# Nanobody swaps against an Acetobacter ABM domain-containing protein

Target, an ABM domain-containing protein from Acetobacter: MSKIEVVAIVKVKPGKEAEAAAAMKACVEPSRAESTNHGYTPHRDLDNPDTLIFIERWDSREALQAHMETPHFRKMAAILEPLLAAPLSVHILQPL

Starting nanobody, numbered sequentially along the chain: QVQLQESGGGLVMTGGSLRLSCAVSGRTSDTYAMAWFRQAPGKEREFVSGMNWDGGRTYSADSVKDRFTISRDKTKNTVYLQMNSLKPEDTAVYYCAAMTLRLGLISNGESLYKYWGQGTQVTVSS

The two are predicted to dock like this:
């Protein structure tokens, strides 16, 4: 069974990065508590301050889908929604 | 539990228009965002246009934002893609996709969309 890695790119409106980062950080502990999670960490792009990135590991695509239906994800998403400058960019990956 | 069926594809000349339809059936109350994706031969499937469940916010890829408009008829459980000023590079199989997340978010990545149609071919001849 191959685990998946996820990169989720969150581009926010200028001046909204601190608010977005706070919402993303609040989602960390509950997401890592999901039994199918093996990594869940928000990052700042050092060259692009309005770009924030989740790097995640999950058991499967189904696990990722279940994560996105949780109350903690939905709470974060509601906060992020008005802050976004662009649609989310989500990449599901396996190592080469 | 949600089924999607695209229609309205076909052959059209450069500069022409088409309207794609996506019929949504099954547990439609669980559908919170809809998007159109397309896949040209030899290319990865790419985001075209999407909208959230309230119909108040839409996003379109830069390559189509002035030419394509997504819309929804809630009474018919149907999502449309109006495609104007078509170009040969718009030739692709077009898919509709549904997200069951209860968010105002729209994603240009495939992974947030749980249900997919079988696709409809659009061919734009020069």

All structures and outcomes here are computed, not measured, with each effect drawn from a comparison of predicted interfaces.

## Round 1: L112->F

The starting nanobody has no reliable pose, so its CDR3 residue L112 has no known contacts. What does phenylalanine do here?

Prediction: The variant performs about the same in silico and also lacks a dependable pose. The parent sequence is unchanged.

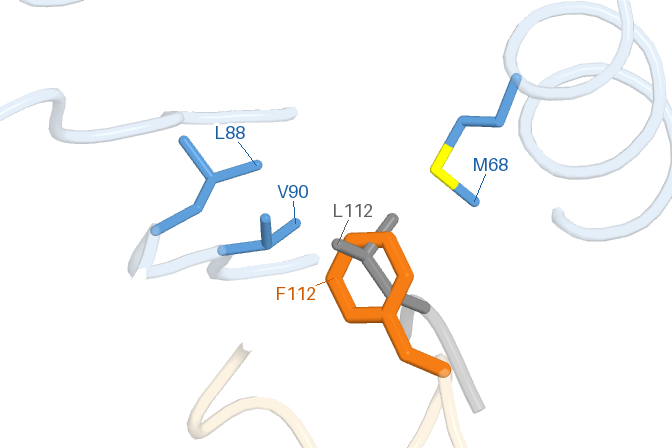
L112->F with target M68, L88 and V90, showing the old side chain in gray, the new one in orange and target residues in blue. Throughout, dashed lines are the polar contacts of just the one model drawn; the discussion ignores those that don't recur across predictions.

## Round 2: R102->Y, N108->V, K114->N

These CDR3 residues also have no assignable contacts. What follows from removing two positive charges and adding hydrophobic surface?

Prediction: The trio comes out about level and is dropped. The pose remains uncertain, so no contacts explain the result.

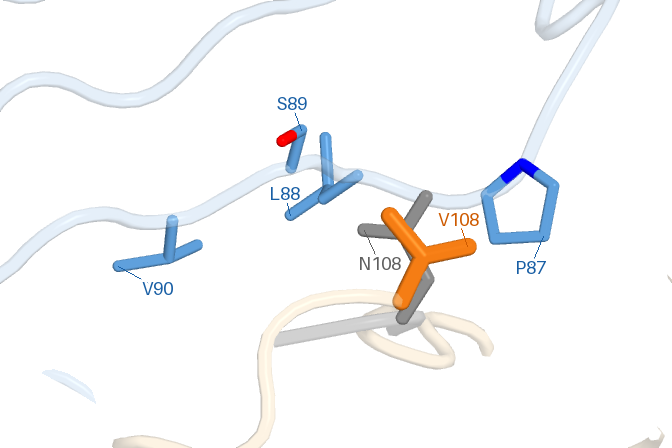
N108->V with target P87, L88, S89 and V90.

## Round 3: L105->I

Nanobody L105, in CDR3, has no established partner. Does moving its branch point closer to the backbone matter?

Prediction: The variant outperforms the parent sequence in silico and replaces it. A pose emerges, with I105 against target A77, E81 and L84. Isoleucine's shape probably suits this largely nonpolar patch of helix and loop.

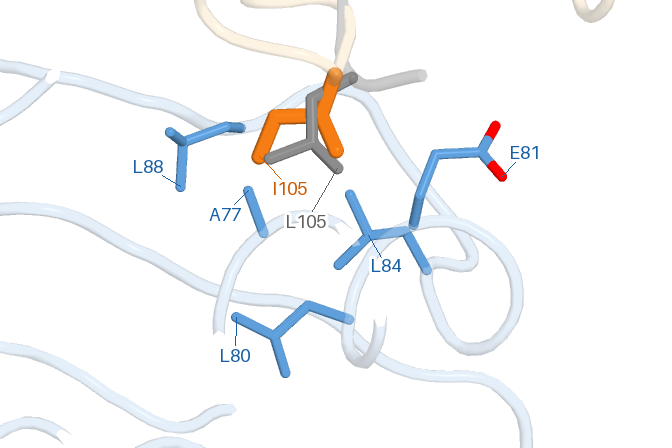
L105->I with target A77, L80, E81, L84 and L88.

## Round 4: R57->L

In CDR2, R57 packs against target E81 and forms a salt bridge with it, while lying near the like-charged target K13. How does leucine fare?

Prediction: It is predicted to bind far worse and is discarded. No reliable pose remains. A branched hydrophobic group may suit these charged surroundings poorly, though the result does not show that the salt bridge is essential.

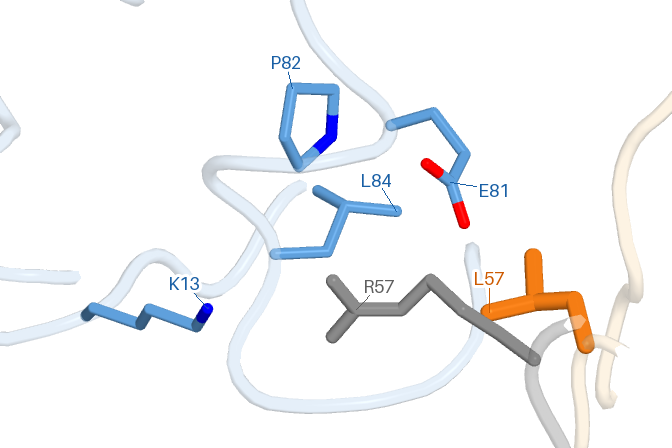
L57 from R57->L, overlaid on the parent pose with target K13, E81, P82 and L84.

## Round 5: A33->T, I106->V, G109->S

A33 in CDR1 makes no steady contact. In CDR3, I106 has a backbone-to-backbone hydrogen bond with target L88, and G109 grazes target L88 and V90. What do the three swaps do together?

Prediction: They are expected to enhance affinity greatly, and all enter the parent sequence. T33 still has no steady partner. V106 keeps the backbone bond and packs on target P87, while S109 rests on target V90 and hydrogen-bonds to its backbone.

Nanobody N52 and T100 gain hydrogen bonds to target E81 and Q65, respectively, although some packing elsewhere is lost. Firmer attachment along the target strand is a plausible reason, but no single swap can take the credit.

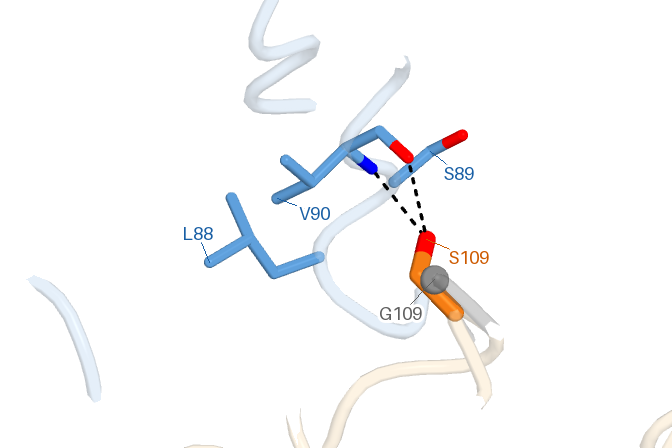
G109->S with target L88, S89 and V90.

## Round 6: Y59->T, T100->L, L101->K

Y59 in CDR2 covers target L84 through P87 and hydrogen-bonds to the L84 backbone. In CDR3, T100 bonds to target Q65, and L101 packs on target M68 and E69. How does this combination compare?

Prediction: It comes out far behind and is set aside. K101 forms a salt bridge with target E69, but T59 reaches only P87, L100 has no steady contact, and nanobody N52 loses its bond to E81. The combined losses probably outweigh the new charge pair.

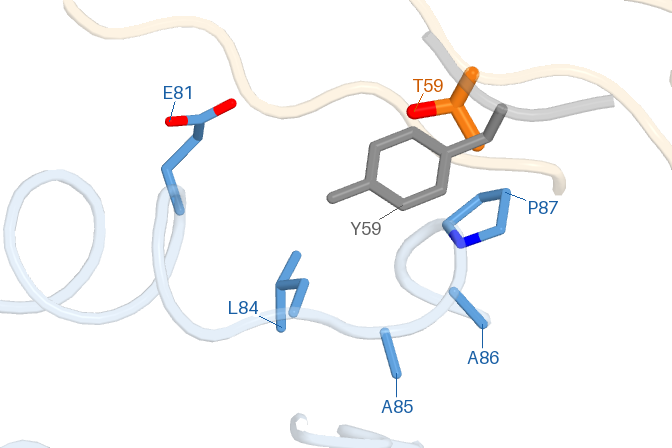
Y59->T with target E81, L84, A85, A86 and P87.

## Round 7: S109->T

Nanobody S109 packs on target V90 and hydrogen-bonds to its backbone. What does an extra methyl group change?

Prediction: The variant is predicted to bind better and becomes the parent sequence. T109 makes the same contacts, so they alone do not explain the gain. Threonine retains the hydroxyl, and its branching may favor an extended backbone or a snugger fit.

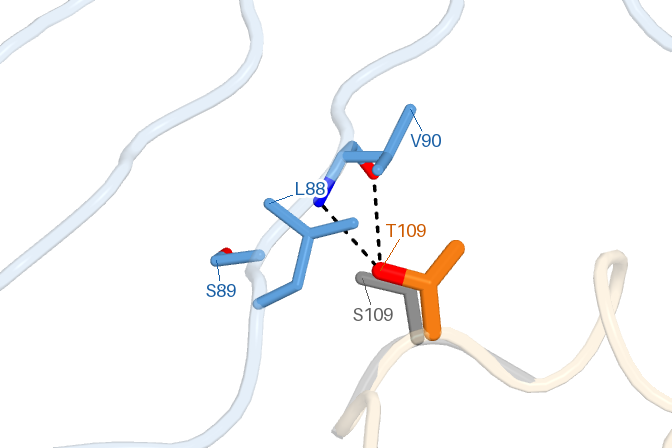
S109->T with target L88, S89 and V90.

## Round 8: R57->A

Nanobody R57 now packs on target E81 and P82, still with its salt bridge to E81 and still near K13. What happens with alanine?

Prediction: Expected affinity is about unchanged, and the parent sequence keeps arginine. A57 only brushes E81, and nanobody N52 and Y59 lose their hydrogen bonds. Relief of repulsion from K13 may offset these losses. The salt bridge looks dispensable here, and the earlier leucine result may reflect either leucine itself or a more fragile parent.

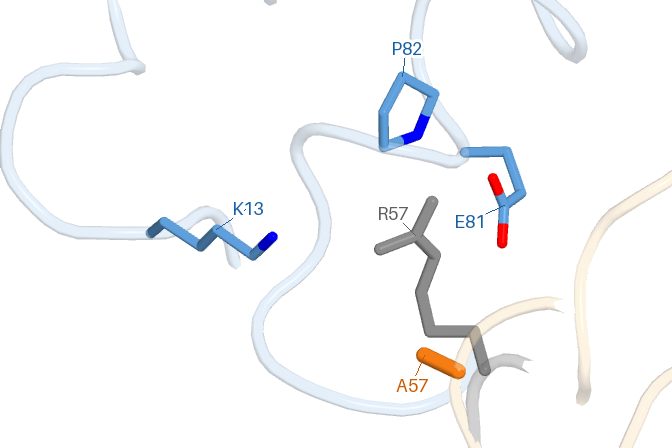
R57->A with target K13, E81 and P82.

## Round 9: Y59->G

Nanobody Y59 lies across target L84 through P87 and bonds to the L84 backbone. What is the effect of removing its side chain?

Prediction: The two designs are roughly tied in silico, and tyrosine stays. G59 makes only a glancing contact with P87, while CDR3 contacts shift around target Q65, M68 and R74. The contacts do not explain this tolerance, but it cautions against blaming round 6 on the loss of tyrosine alone.

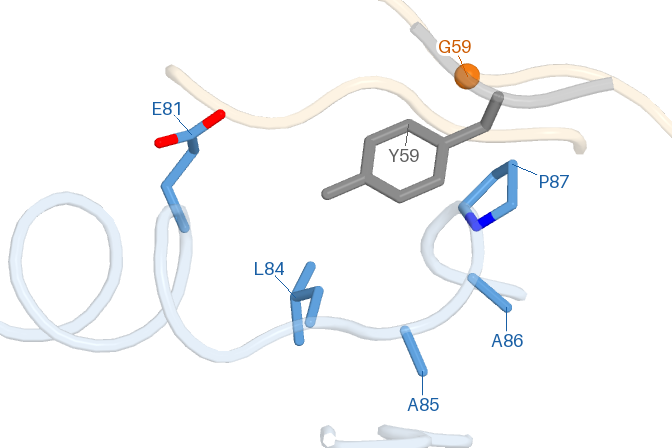
Y59->G with target E81, L84, A85, A86 and P87.

## Round 10: S107->R

In CDR3, S107 packs against target L88 and hydrogen-bonds to its backbone. How does arginine compare?

Prediction: It is expected to reduce affinity sharply and is not kept. The model no longer settles on a pose. A long, charged side chain probably cannot fit where serine approaches the target backbone so closely.

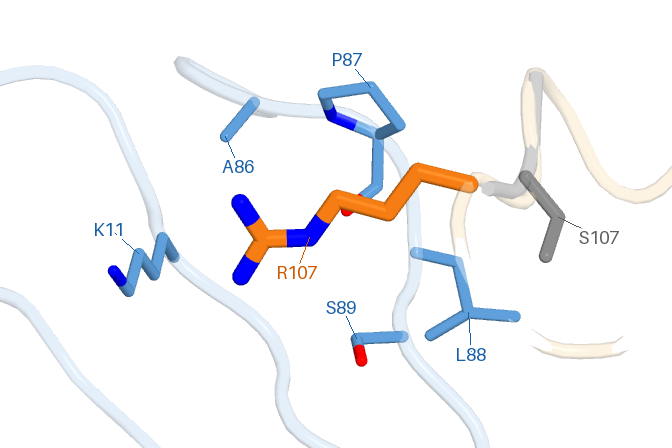
S107->R, overlaid on the parent pose with target K11, A86, P87, L88 and S89.

## Round 11: I105->K

Nanobody I105 nestles among target A77, E81, L84 and L88. What does lysine do in this setting, which includes an acidic residue?

Prediction: Lysine underperforms by a wide margin in silico, with no trustworthy pose, so isoleucine stays. Placing a charge among nonpolar side chains likely costs more than pairing with E81 could return.

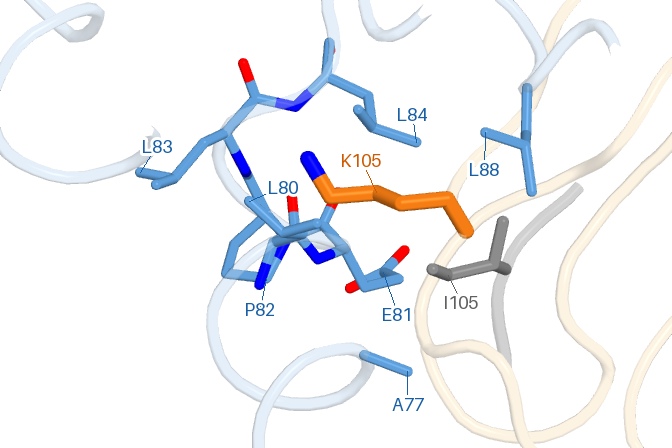
I105->K, overlaid on the parent pose with target A77, L80, E81, P82, L83, L84 and L88.

## Round 12: V106->A

In the parent sequence, V106 contacts the target through a backbone-to-backbone bond with L88. Does its side chain matter?

Prediction: Alanine comes out behind and is dropped. The backbone bond survives, but nanobody Y59 loses its hold on target L84, L103 leaves target R74, and D54 approaches the like-charged target E81. Valine may help indirectly, by holding CDR3 in shape.

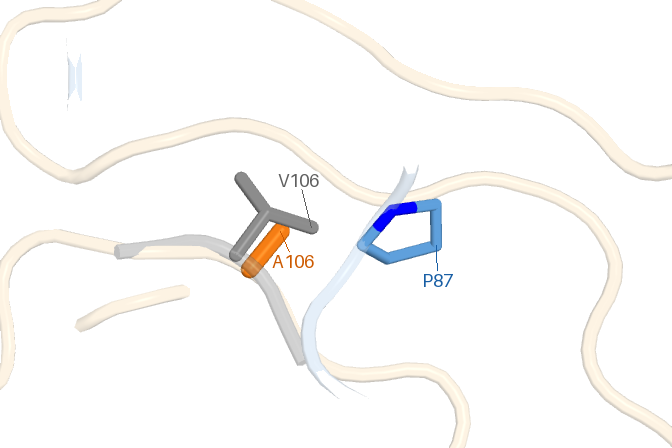
V106->A with target P87.

## Round 13: I105->H

Nanobody I105 again starts against target A77, E81, L84 and L88. How does a histidine ring fare?

Prediction: The variant is predicted to bind much worse, has no clear pose and is discarded. The flat, polar ring probably matches this patch poorly, consistent with a preference for a branched aliphatic group.

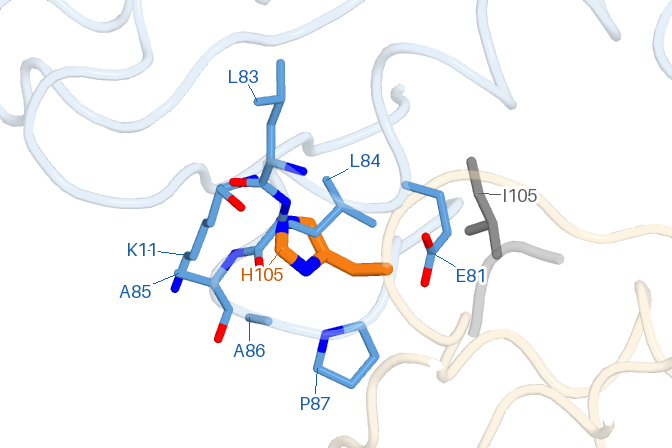
I105->H, overlaid on the parent pose with target K11, E81, L83, L84, A85, A86 and P87.

## Round 14: L112->R

Nanobody L112 now packs between target M68 and V90. What follows from putting arginine there?

Prediction: Arginine falls far behind in the prediction, leaving no reliable pose, and leucine is retained. Both target partners are hydrophobic, so a charge is probably unwelcome. The neutral result for phenylalanine came before any pose existed and says little about fit.

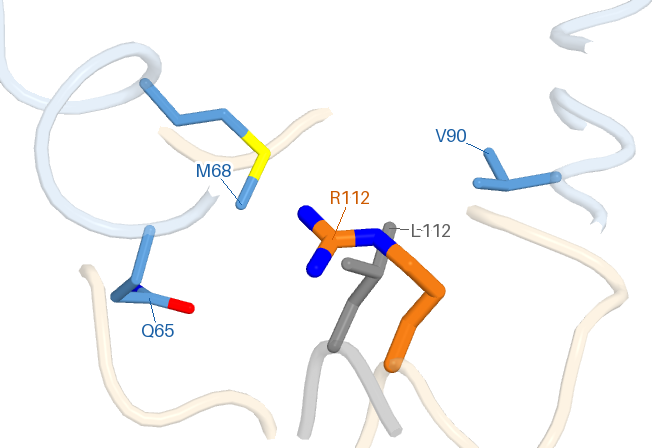
L112->R with target Q65, M68 and V90.

## Round 15: I105->L, S107->I, T109->I

Nanobody I105 touches target A77, E81, L84 and L88, while S107 and T109 bond to the backbones of target L88 and V90, respectively. How does an all-aliphatic set compare?

Prediction: It underperforms heavily in silico and is not adopted. L105 trades target L84 for L80, I107 packs on L88, and I109 on V90 and I92, but both hydrogen bonds are gone. Their loss is a likely contributor, though it cannot be separated from the return to leucine at 105.

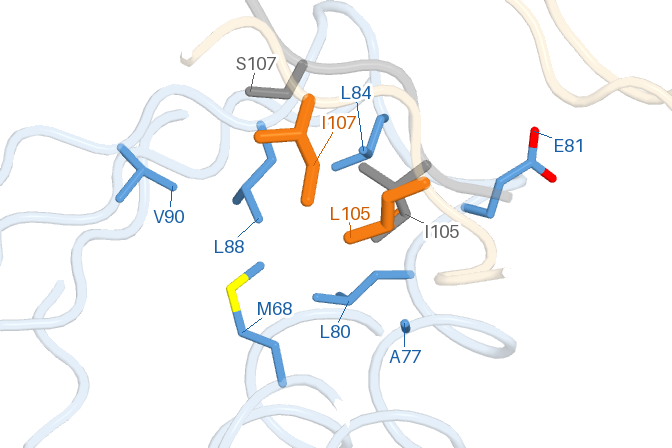
I105->L and S107->I with target M68, A77, L80, E81, L84, L88 and V90.

## Round 16: Y59->L, I105->L, N108->R

Nanobody Y59 covers target L84 through P87, and I105 sits against A77, E81, L84 and L88. N108 packs on target P87 and S89 and shares a backbone bond with L88. What do these swaps do together?

Prediction: They are expected to reduce affinity greatly, and the parent sequence stands. With no dependable pose, contacts cannot identify the cause. Leucine at 105 is a suspect given round 3, and arginine may crowd the target strand.

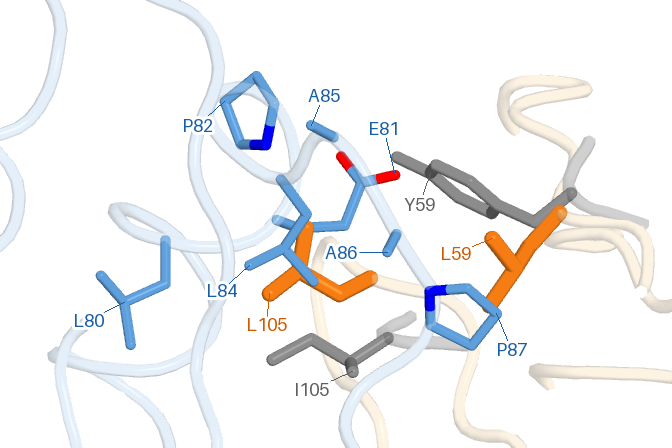
I105->L and Y59->L, overlaid on the parent pose with target L80, E81, P82, L84, A85, A86 and P87.

## The resulting design

The best design, from round 7, carries A33->T, L105->I, I106->V and G109->T. It has a confidently modelled interface and is predicted to bind far better than the start.

Final sequence: QVQLQESGGGLVMTGGSLRLSCAVSGRTSDTYTMAWFRQAPGKEREFVSGMNWDGGRTYSADSVKDRFTISRDKTKNTVYLQMNSLKPEDTAVYYCAAMTLRLGIVSNTESLYKYWGQGTQVTVSS

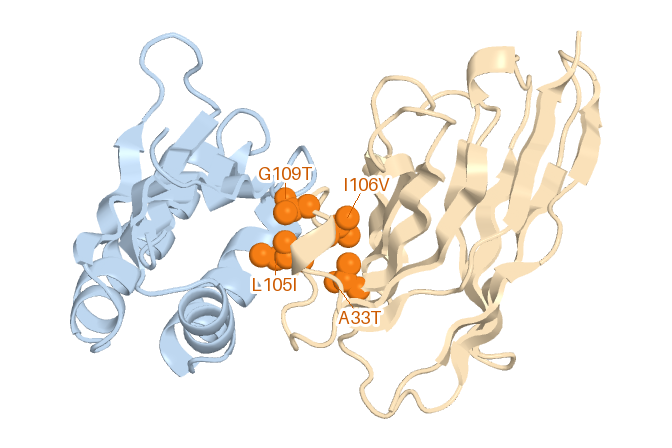
The final complex, with the target in pale blue, the nanobody in pale orange and side chains that differ from the start as orange spheres.

## What this target wants from a binder

The predictions favor a CDR3 that runs along target P87 to V90. Nanobody residues 106 and 108 pair with the L88 backbone, and valine outperforms alanine at 106. Small hydroxyl-bearing residues suit 107 and 109, where they bond to the target backbone, with threonine preferred over serine at 109.

They also favor hydrophobic packing against the neighboring helical surface: isoleucine at 105 among target A77, E81, L84 and L88, and leucine at 112 against M68 and V90. Nanobody L101 and L103 extend this surface, though neither is tested alone. CDR2 appears more forgiving, tolerating alanine at 57 or glycine at 59.

The predictions argue against positive charges at 105, 107 and 112, histidine at 105, and leucine at 57 or 105. They also caution against trading the hydroxyls at 107 and 109 for hydrophobic bulk.